# Editing an antibody against a cyanobacterial DUF4351 protein

The target is a DUF4351 domain-containing protein from Cyanophyceae: MSEIELALNLASQANMTIEEFEVIDRRGMILQDEKGRLAYAEQKGVNRLIMRLLKKRFGELPIEITSQIEDLSLENLERLGEDVLDFNSIDDLSSWLKGQ

The starting antibody Fv, with its heavy chain (HC) and light chain (LC) each numbered sequentially: VH: QVQLVQSGAEVKKPGSSVKVSCKASGGSISSGTISWVRQAPGQGLEWMGWITPSLDSTNYAQKFQGRVIITADESSNTAYMELNSLKSEDTAVYYCAKMPRVKNPDGKSSYLLRLDIWGQGTMVTVSS VL: DIVLTQTPLSLPVSLGDQASISCRSSQSLLQSDGNTYLHWYLQKPGQSPKLLIYKVSNRASGVPDRFSGSGSGTDFTLKISRVEAEDLGVYFCSQIDLYMPVTFGAGTKLELK

Folding the sequences together gives this model.
């Protein structure tokens, strides 16, 4: 995802214009608070997509698997989204999560 | 510690919809799952589904699939249950209940797999 | 779906009596993690259910030791050694499957004779 595309998506989630976002960005201190909020919003968006993918592929997931997904960093969530293409069963998902 | 407070009683006509709220205090709605459980007058408890707010992921009981929508709004710390196409047999008290998630010594989190904290209930009456 | 069958549906007692409530599952509740997520709730008149016993035999915080749970596999029992007035109400067993869903027994009403 390009930095421009990420910025547009995050500005939309915060219900602000790109000009408003740029004004806040030039004031470093406010940007640090916004970086925390933006990172959380990004994590939640990826969580939603990954869960929909996994449920479509494997049906309802055991709560223990869901809990392990909740613990993943954004980087590992994105890697899971790529690696799930190679899974043949929920056992592959379970093994992948244990390796993390 | 954590408390769940639900919206007030509702009287509805058949064919309409109801949306019940469940606000958490003393803890985050995202620190577990929120289930919805109903109890018709003089009857037992019936699980309707749950949401995992941190994942924005829902699981519904088969009986309610297609009629129930469970959502969560983390900014207001509130979960919602909407039941559509109401019938008289939907007359019940509707409860929200939380399954906590705790951090283990290894730094990973797990669910306690029990409904620890319950809201006070919301009476929904469906009558013509 | 897992069916939980409670017996009796009504249990009239005198204060001070010993009480015993059965919950039978349509299939084993032993999960692949070695745990059994069979719980007991008490619902007093006009109140929401409150957790009483979790994972077969563990008392929830603040629950008196006159309450005990036991069982394994498909057969579970809640016992009250000496019934007190605050124990009156409806008792539900419940199970949570790792794959879902959550199910409840029909309830046992503990009431005065």
């Amino acid at each position: 995802m390009s930095e421009i595309e990420l910025a547009l998506n995050l500005a939309s989630q915060a219900n602000m214009t790109i000009e408003e976002f740029e004004v806040i960005d030039r004031r470093g201190m406010i940007l640090q608070d916004e970086k925390g909020r933006l990172a959380y919003a990004e994590q939640k968006g990826v969580n939603r997509l990954i869960m929909r993918l996994l449920k479509k592929r494997f049906g309802e997931l055991p709560i223990e698997i869901t809990s392990q997904i909740e613990d993943l960093s954004l980087e590992n969530l994105e890697r899971l989204g790529e690696d799930v293409l190679d899974f043949n069963s929920i056992d592959d998902l379970s093994s992948w999560l244990k390796g993390q | 510690q954590v408390q769940l407070v639900q919206s007030g009683a509702e009287v509805k006509k058949p064919g309409s919809s109801v949306k019940v709220s469940c606000k958490a205090s003393g803890g985050s709605i995202s620190s577990g799952t929120i289930s919805w459980v109903r109890q018709a007058p003089g009857q037992g408890l019936e699980w309707m589904g749950w949401i995992t707010p941190s994942l924005d992921s829902t699981n519904y009981a088969q009986k309610f699939q297609g009629r129930v929508i469970i959502t969560a709004d983390e900014s207001s710390n509130t979960a919602y249950m909407e039941l559509n196409s109401l019938k008289s047999e939907d007359t019940a008290v509707y409860y929200c209940a939380k399954m906590p998630r705790v951090k283990n010594p290894d730094g990973k989190s797990s669910y306690l797999l029990r409904l620890d904290i319950w809201g006070q209930g919301t009476m929904v009456t469906v009558s013509s | 779906d897992i069916v939980l069958t409670q017996t009796p549906l009504s249990l009239p007692v005198s204060l001070g009596d010993q009480a015993s409530i059965s919950c039978r599952s349509s299939q084993s509740l032993l999960q692949s993690d070695g745990n059994t997520y069979l719980h007991w709730y008490l619902q007093k008149p006009g109140q929401s259910p409150k957790l009483l016993i979790y994972k077969v035999s563990n008392r929830a915080s603040g629950v008196p030791d006159r309450f005990s749970g036991s069982g394994s596999g498909t057969d579970f029992t809640l016992k009250i050694s000496r019934v007190e007035a605050e124990d009156l109400g409806v008792y539900f067993c419940s199970q949570i499957d790792l794959y879902m869903p959550v199910t409840f027994g029909a309830g046992t009403k503990l009431e005065l004779k």

Every structure and binding outcome here comes from a computed prediction of the interface, and none was measured.

## Round 1: LC Y99->L

LC Y99, in CDR-L3, rested against P62 in a target loop. With leucine in its place, computed binding fell sharply, and the starting design remained the baseline.

The variant had no reliable pose, so its contacts could not be read. Aromatic rings stack well on proline, and a branched leucine may have fitted that surface poorly.

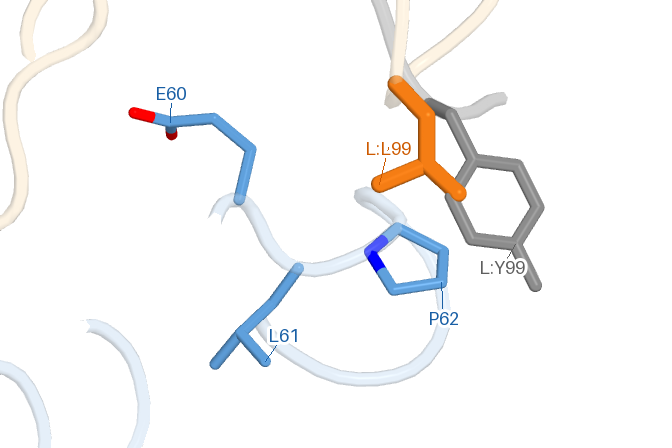
LC Y99->L laid onto the baseline pose near target E60, L61 and P62, with the old side chain gray, the new one orange and target residues blue. The close-ups each come from a single predicted structure, whose polar contacts are dashed; the discussion ignores those that don't recur across predictions.

## Round 2: HC S109->D

HC S109, in CDR-H3, hydrogen-bonded through its backbone to target S67 and D71. Aspartate sent computed binding far down and was discarded.

No dependable pose emerged. Backbone bonds can survive a substitution in principle, so the likelier trouble was a negative charge brought close to target D71.

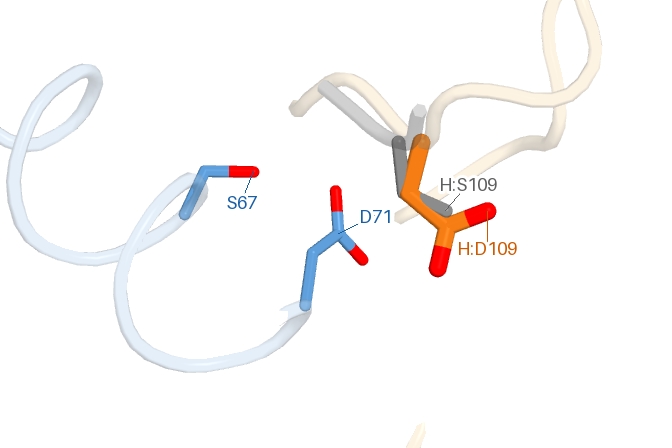
HC S109->D laid onto the baseline pose beside target S67 and D71.

## Round 3: HC Y111->K

HC Y111, also in CDR-H3, lay against target I63, S67 and E70 and hydrogen-bonded to E70. Computed binding went down with lysine, so the tyrosine stayed.

Lysine still touched target I63, bonded to T66 and formed a salt bridge with E70, while HC S109 gained a bond to D71. But the packing on S67 and E70 disappeared, as did the hydrogen bonds from HC R101 to S67. The new polar contacts apparently could not replace a broad ring that may also have steadied its neighbor.

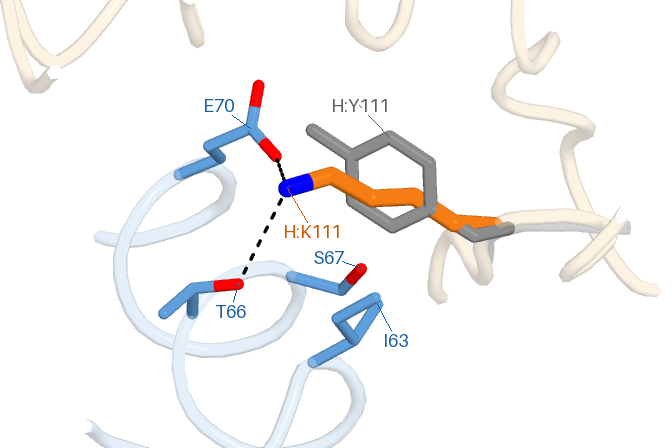
HC Y111->K with target I63, T66, S67 and E70.

## Round 4: HC L55->M

HC L55, in CDR-H2, nestled among target N47, M51, T66 and E70. Methionine left computed binding about where it was and was not adopted.

It kept those contacts and reached target I69 too, while HC Y111 stopped packing on E70. This spot between helices seemed to accept either uncharged, greasy side chain.

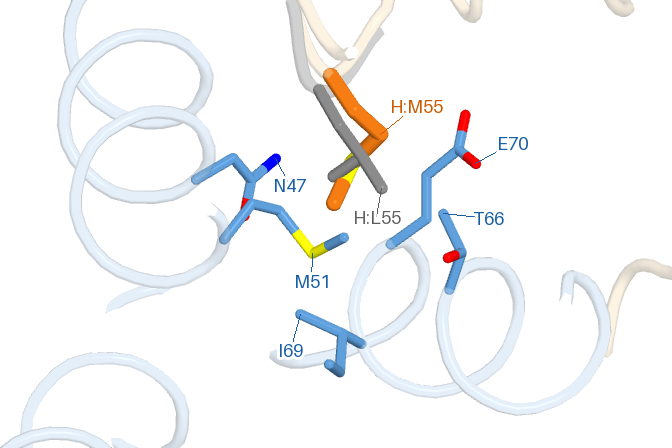
HC L55->M among target N47, M51, T66, I69 and E70.

## Round 5: HC S57->E

HC S57, in CDR-H2, touched target M51 and hydrogen-bonded to K55. The edit lowered computed binding, and the baseline held.

Glutamate lay against both residues and formed a salt bridge with K55, and LC Y99 gained contact with target E60. However, the new carboxylate also sat near E60, and that repulsion may have outweighed the bridge.

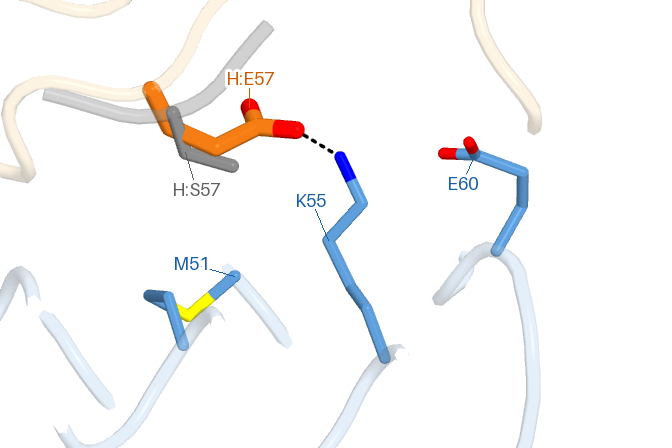
HC S57->E with target M51, K55 and E60.

## Round 6: HC S57->G

Here the same serine, with its contacts to target M51 and K55, became glycine. Computed binding dropped steeply, and the edit was set aside.

The complex could not be modelled with confidence. Glycine offers no side chain to M51, and its flexibility may have loosened a loop that carried several other contacts.

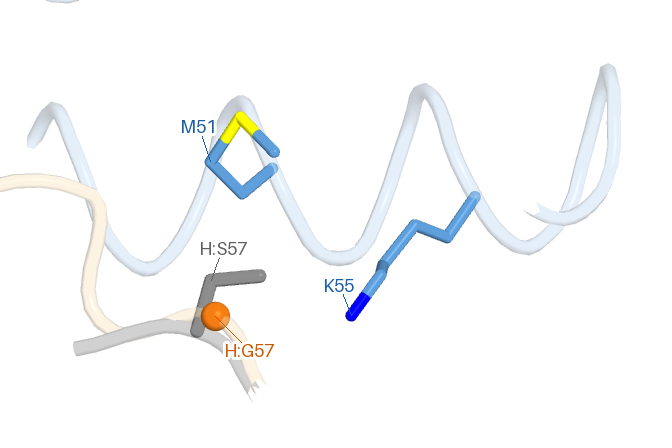
HC S57->G laid onto the baseline pose near target M51 and K55.

## Round 7: HC L55->R

Arginine replaced the leucine seated among target N47, M51, T66 and E70. The result was a large fall in computed binding, so leucine remained.

There was no trustworthy pose to inspect. Since methionine had been tolerated, the likely cost was burying a bulky charged group in a partly hydrophobic site, even with target E70 nearby.

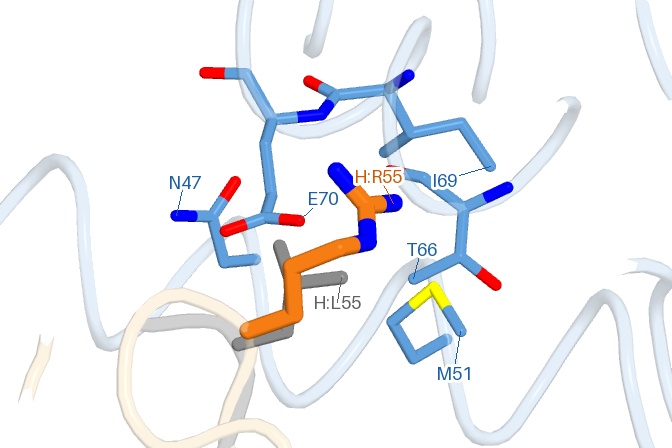
HC L55->R laid onto the baseline pose among target N47, M51, T66, I69 and E70.

## Round 8: HC R101->K

HC R101, in CDR-H3, hydrogen-bonded to both the backbone and side chain of target S67, leaned on E70, and formed salt bridges with E70 and D71. Lysine took computed binding down and was not kept.

Both salt bridges and the backbone bond survived, but the bond to the S67 side chain gave way to simple packing. Charge alone seemed insufficient: arginine's flat guanidinium group can reach more partners at once than lysine's single amine.

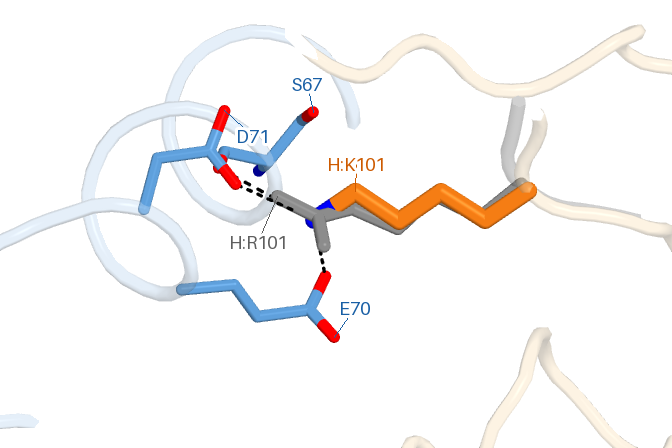
HC R101->K with target S67, E70 and D71.

## Round 9: LC P101->R

LC P101, in CDR-L3, had no consistent contact with the target. With arginine there, computed binding went up, and this variant became the baseline.

The arginine made no lasting contact either, but LC Y99 now touched target E60 and LC M100 touched I63. Removing proline may have let the loop settle closer, and a positive charge may suit this acidic region. This single edit could not separate those explanations.

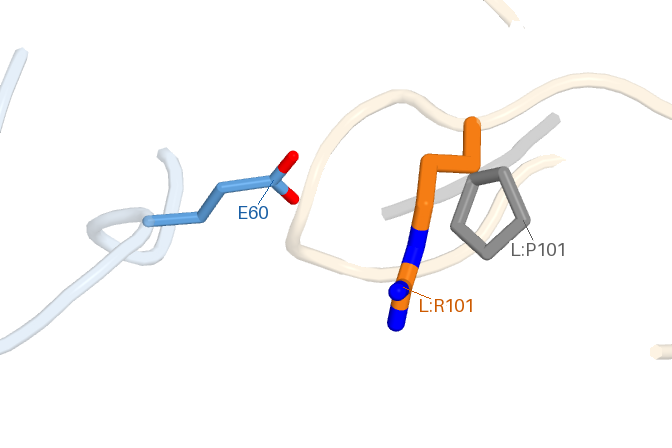
LC P101->R with target E60.

## Round 10: LC L98->M

LC L98, in CDR-L3, shared a backbone-to-backbone hydrogen bond with target I63. Computed binding was essentially unchanged by methionine, and the baseline stood.

The bond persisted, and the new side chain also rested on I63. That added touch evidently contributed little.

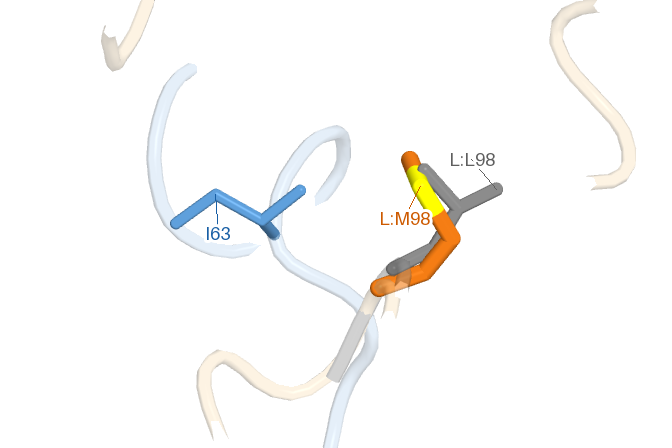
LC L98->M beside target I63.

## Round 11: LC L98->I

Isoleucine was next at the position whose backbone bonded to target I63. Again computed binding held level, and leucine was retained.

The pose shifted, isoleucine met target P62, and HC Y111 lost its packing on E70. The backbone bond survived with all three side chains, suggesting that it mattered more than which hydrophobic residue carried it.

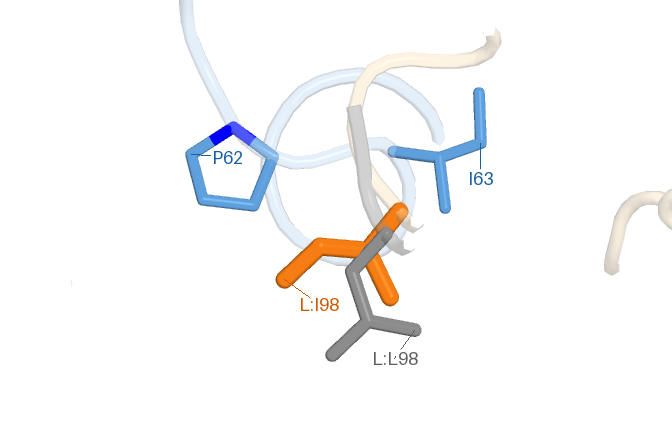
LC L98->I with target P62 and I63.

## Round 12: LC Y99->G

In the current baseline, LC Y99 spanned target E60, L61 and P62. Swapping it for glycine reduced computed binding, so the edit was dropped.

Glycine had no stable contact with the target, supporting the idea that the ring was useful. The contacts did not explain why leucine had cost more, though that edit was made on a different baseline.

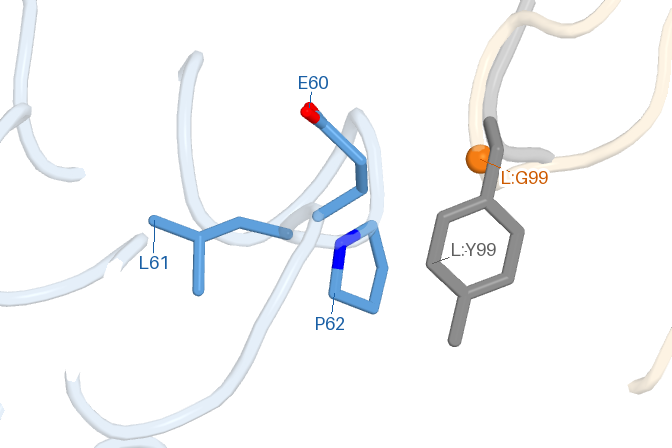
LC Y99->G near target E60, L61 and P62.

## Round 13: HC T52->I

HC T52, in CDR-H2, only grazed target E70. Computed binding rose with isoleucine, which joined LC R101 in the new baseline.

Isoleucine just brushed target T66 and E70, and HC Y111 stopped packing on E70, so the contacts offered little explanation. A larger nonpolar side chain may have filled space or supported the loop.

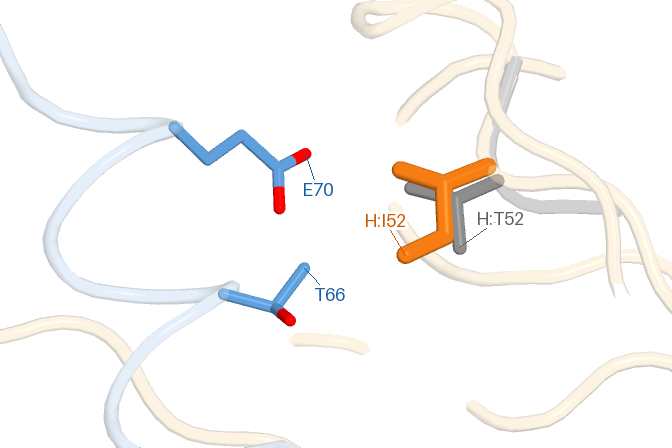
HC T52->I near target T66 and E70.

## Round 14: HC S57->V

HC S57 still touched target M51 and bonded to K55 when valine replaced it. There was no appreciable change in computed binding, and serine stayed.

Valine kept the M51 contact without the hydrogen bond, so that bond looked replaceable. Together with the glutamate and glycine results, this suggested a preference for a small, neutral side chain.

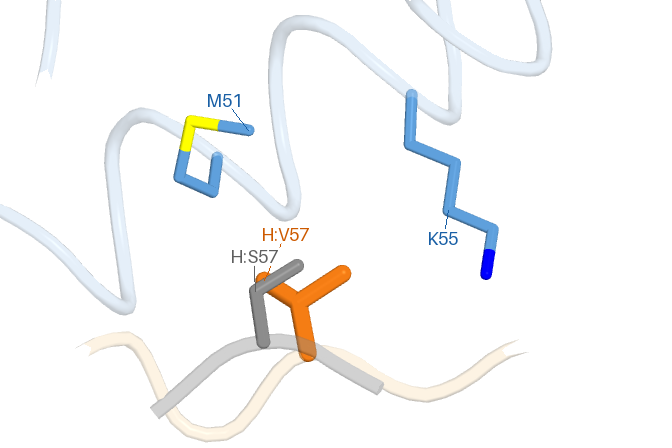
HC S57->V with target M51 and K55.

## Round 15: HC P53->D

HC P53, in CDR-H2, made only glancing contact with target K44. Aspartate pushed computed binding up and was carried into the baseline.

In a shifted pose, it formed a salt bridge with K44 and a hydrogen bond to target Y40. HC S30 and the backbone of HC S54 also gained bonds to Y40, while the framework residue HC E74 lost its own. The acid probably suited this basic stretch of helix, though removing proline may also have helped the loop adjust.

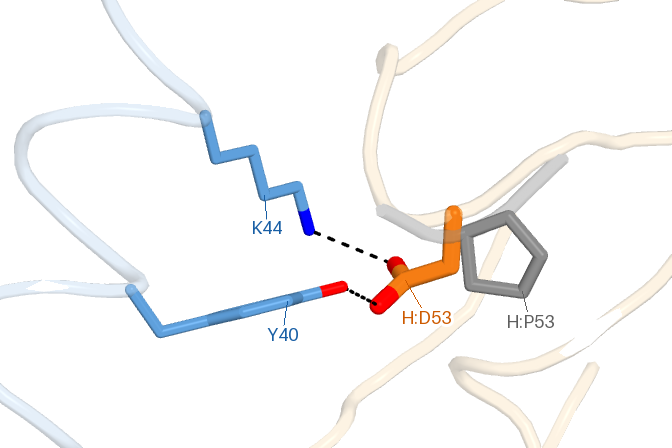
HC P53->D with target Y40 and K44, the old binder laid onto the new pose.

## Round 16: HC P105->N

HC P105, in CDR-H3, scarcely reached target A11. Asparagine made little difference to computed binding and was passed over.

The pose moved, and asparagine found no regular partner. This position probably contributed little to the interface with either residue.

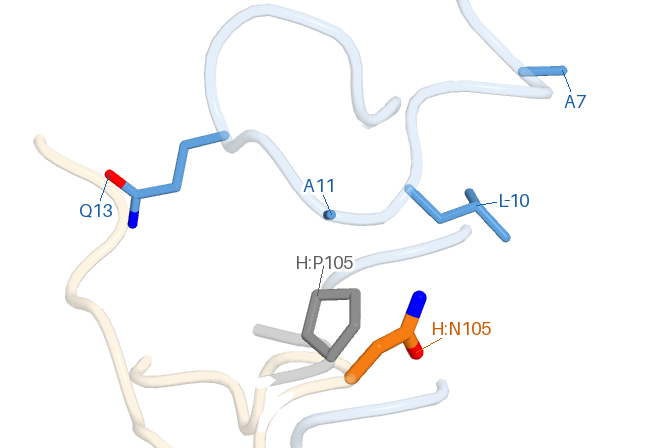
HC P105->N near target A7, L10, A11 and Q13.

## Round 17: HC V102->I

HC V102, in CDR-H3, sat against target F21. With isoleucine, computed binding stayed about the same, as did the baseline.

The larger side chain kept F21 and added target A11 and M16. Valine may already have supplied the packing that was useful here.

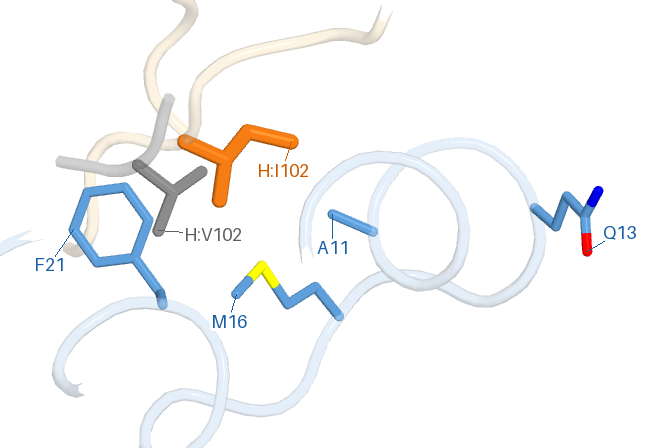
HC V102->I with target A11, Q13, M16 and F21.

## The final design

The best design came from round 15 and carried LC P101->R + HC T52->I + HC P53->D. Its computed binding was far above that of the start, with a confidently modelled interface.

Final sequence: VH: QVQLVQSGAEVKKPGSSVKVSCKASGGSISSGTISWVRQAPGQGLEWMGWIIDSLDSTNYAQKFQGRVIITADESSNTAYMELNSLKSEDTAVYYCAKMPRVKNPDGKSSYLLRLDIWGQGTMVTVSS VL: DIVLTQTPLSLPVSLGDQASISCRSSQSLLQSDGNTYLHWYLQKPGQSPKLLIYKVSNRASGVPDRFSGSGSGTDFTLKISRVEAEDLGVYFCSQIDLYMRVTFGAGTKLELK

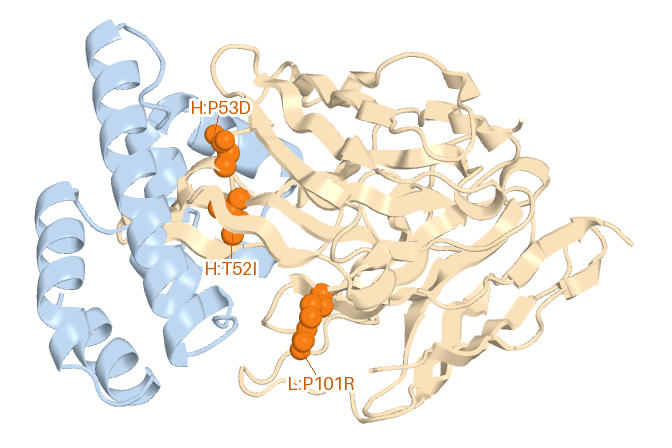
The whole final complex, with the target pale blue, the binder pale orange and the side chains that differ from the start as orange spheres.

## What this target wants from a binder

Along the target helix bearing Y40, K44, R48 and K55, the predictions favored well-placed acids and hydrogen-bonding groups. HC D53 and E74 paired with K44, HC D56 with R48, and HC S54 bonded to Y40, N47 and E70. Near target M51, they favored leucine or methionine at HC 55 and a small neutral side chain at HC 57.

Around target S67, E70 and D71, they favored arginine at HC 101 and tyrosine at HC 111 over lysine at either. The target's E60 to I63 stretch was best served by tyrosine at LC 99 and a backbone bond from LC 98. At target F21, valine or isoleucine at HC 102 did equally well. Isoleucine at HC 52 and arginine at LC 101 also raised computed binding, possibly by shaping their loops.

The predictions argued against acids at HC 57 or HC 109, close to the target's own acids, and against arginine at HC 55, glycine at HC 57 or losing the ring at LC 99. Extra contacts alone often left computed binding flat, and a new salt bridge was no guarantee when it cost packing or brought like charges together.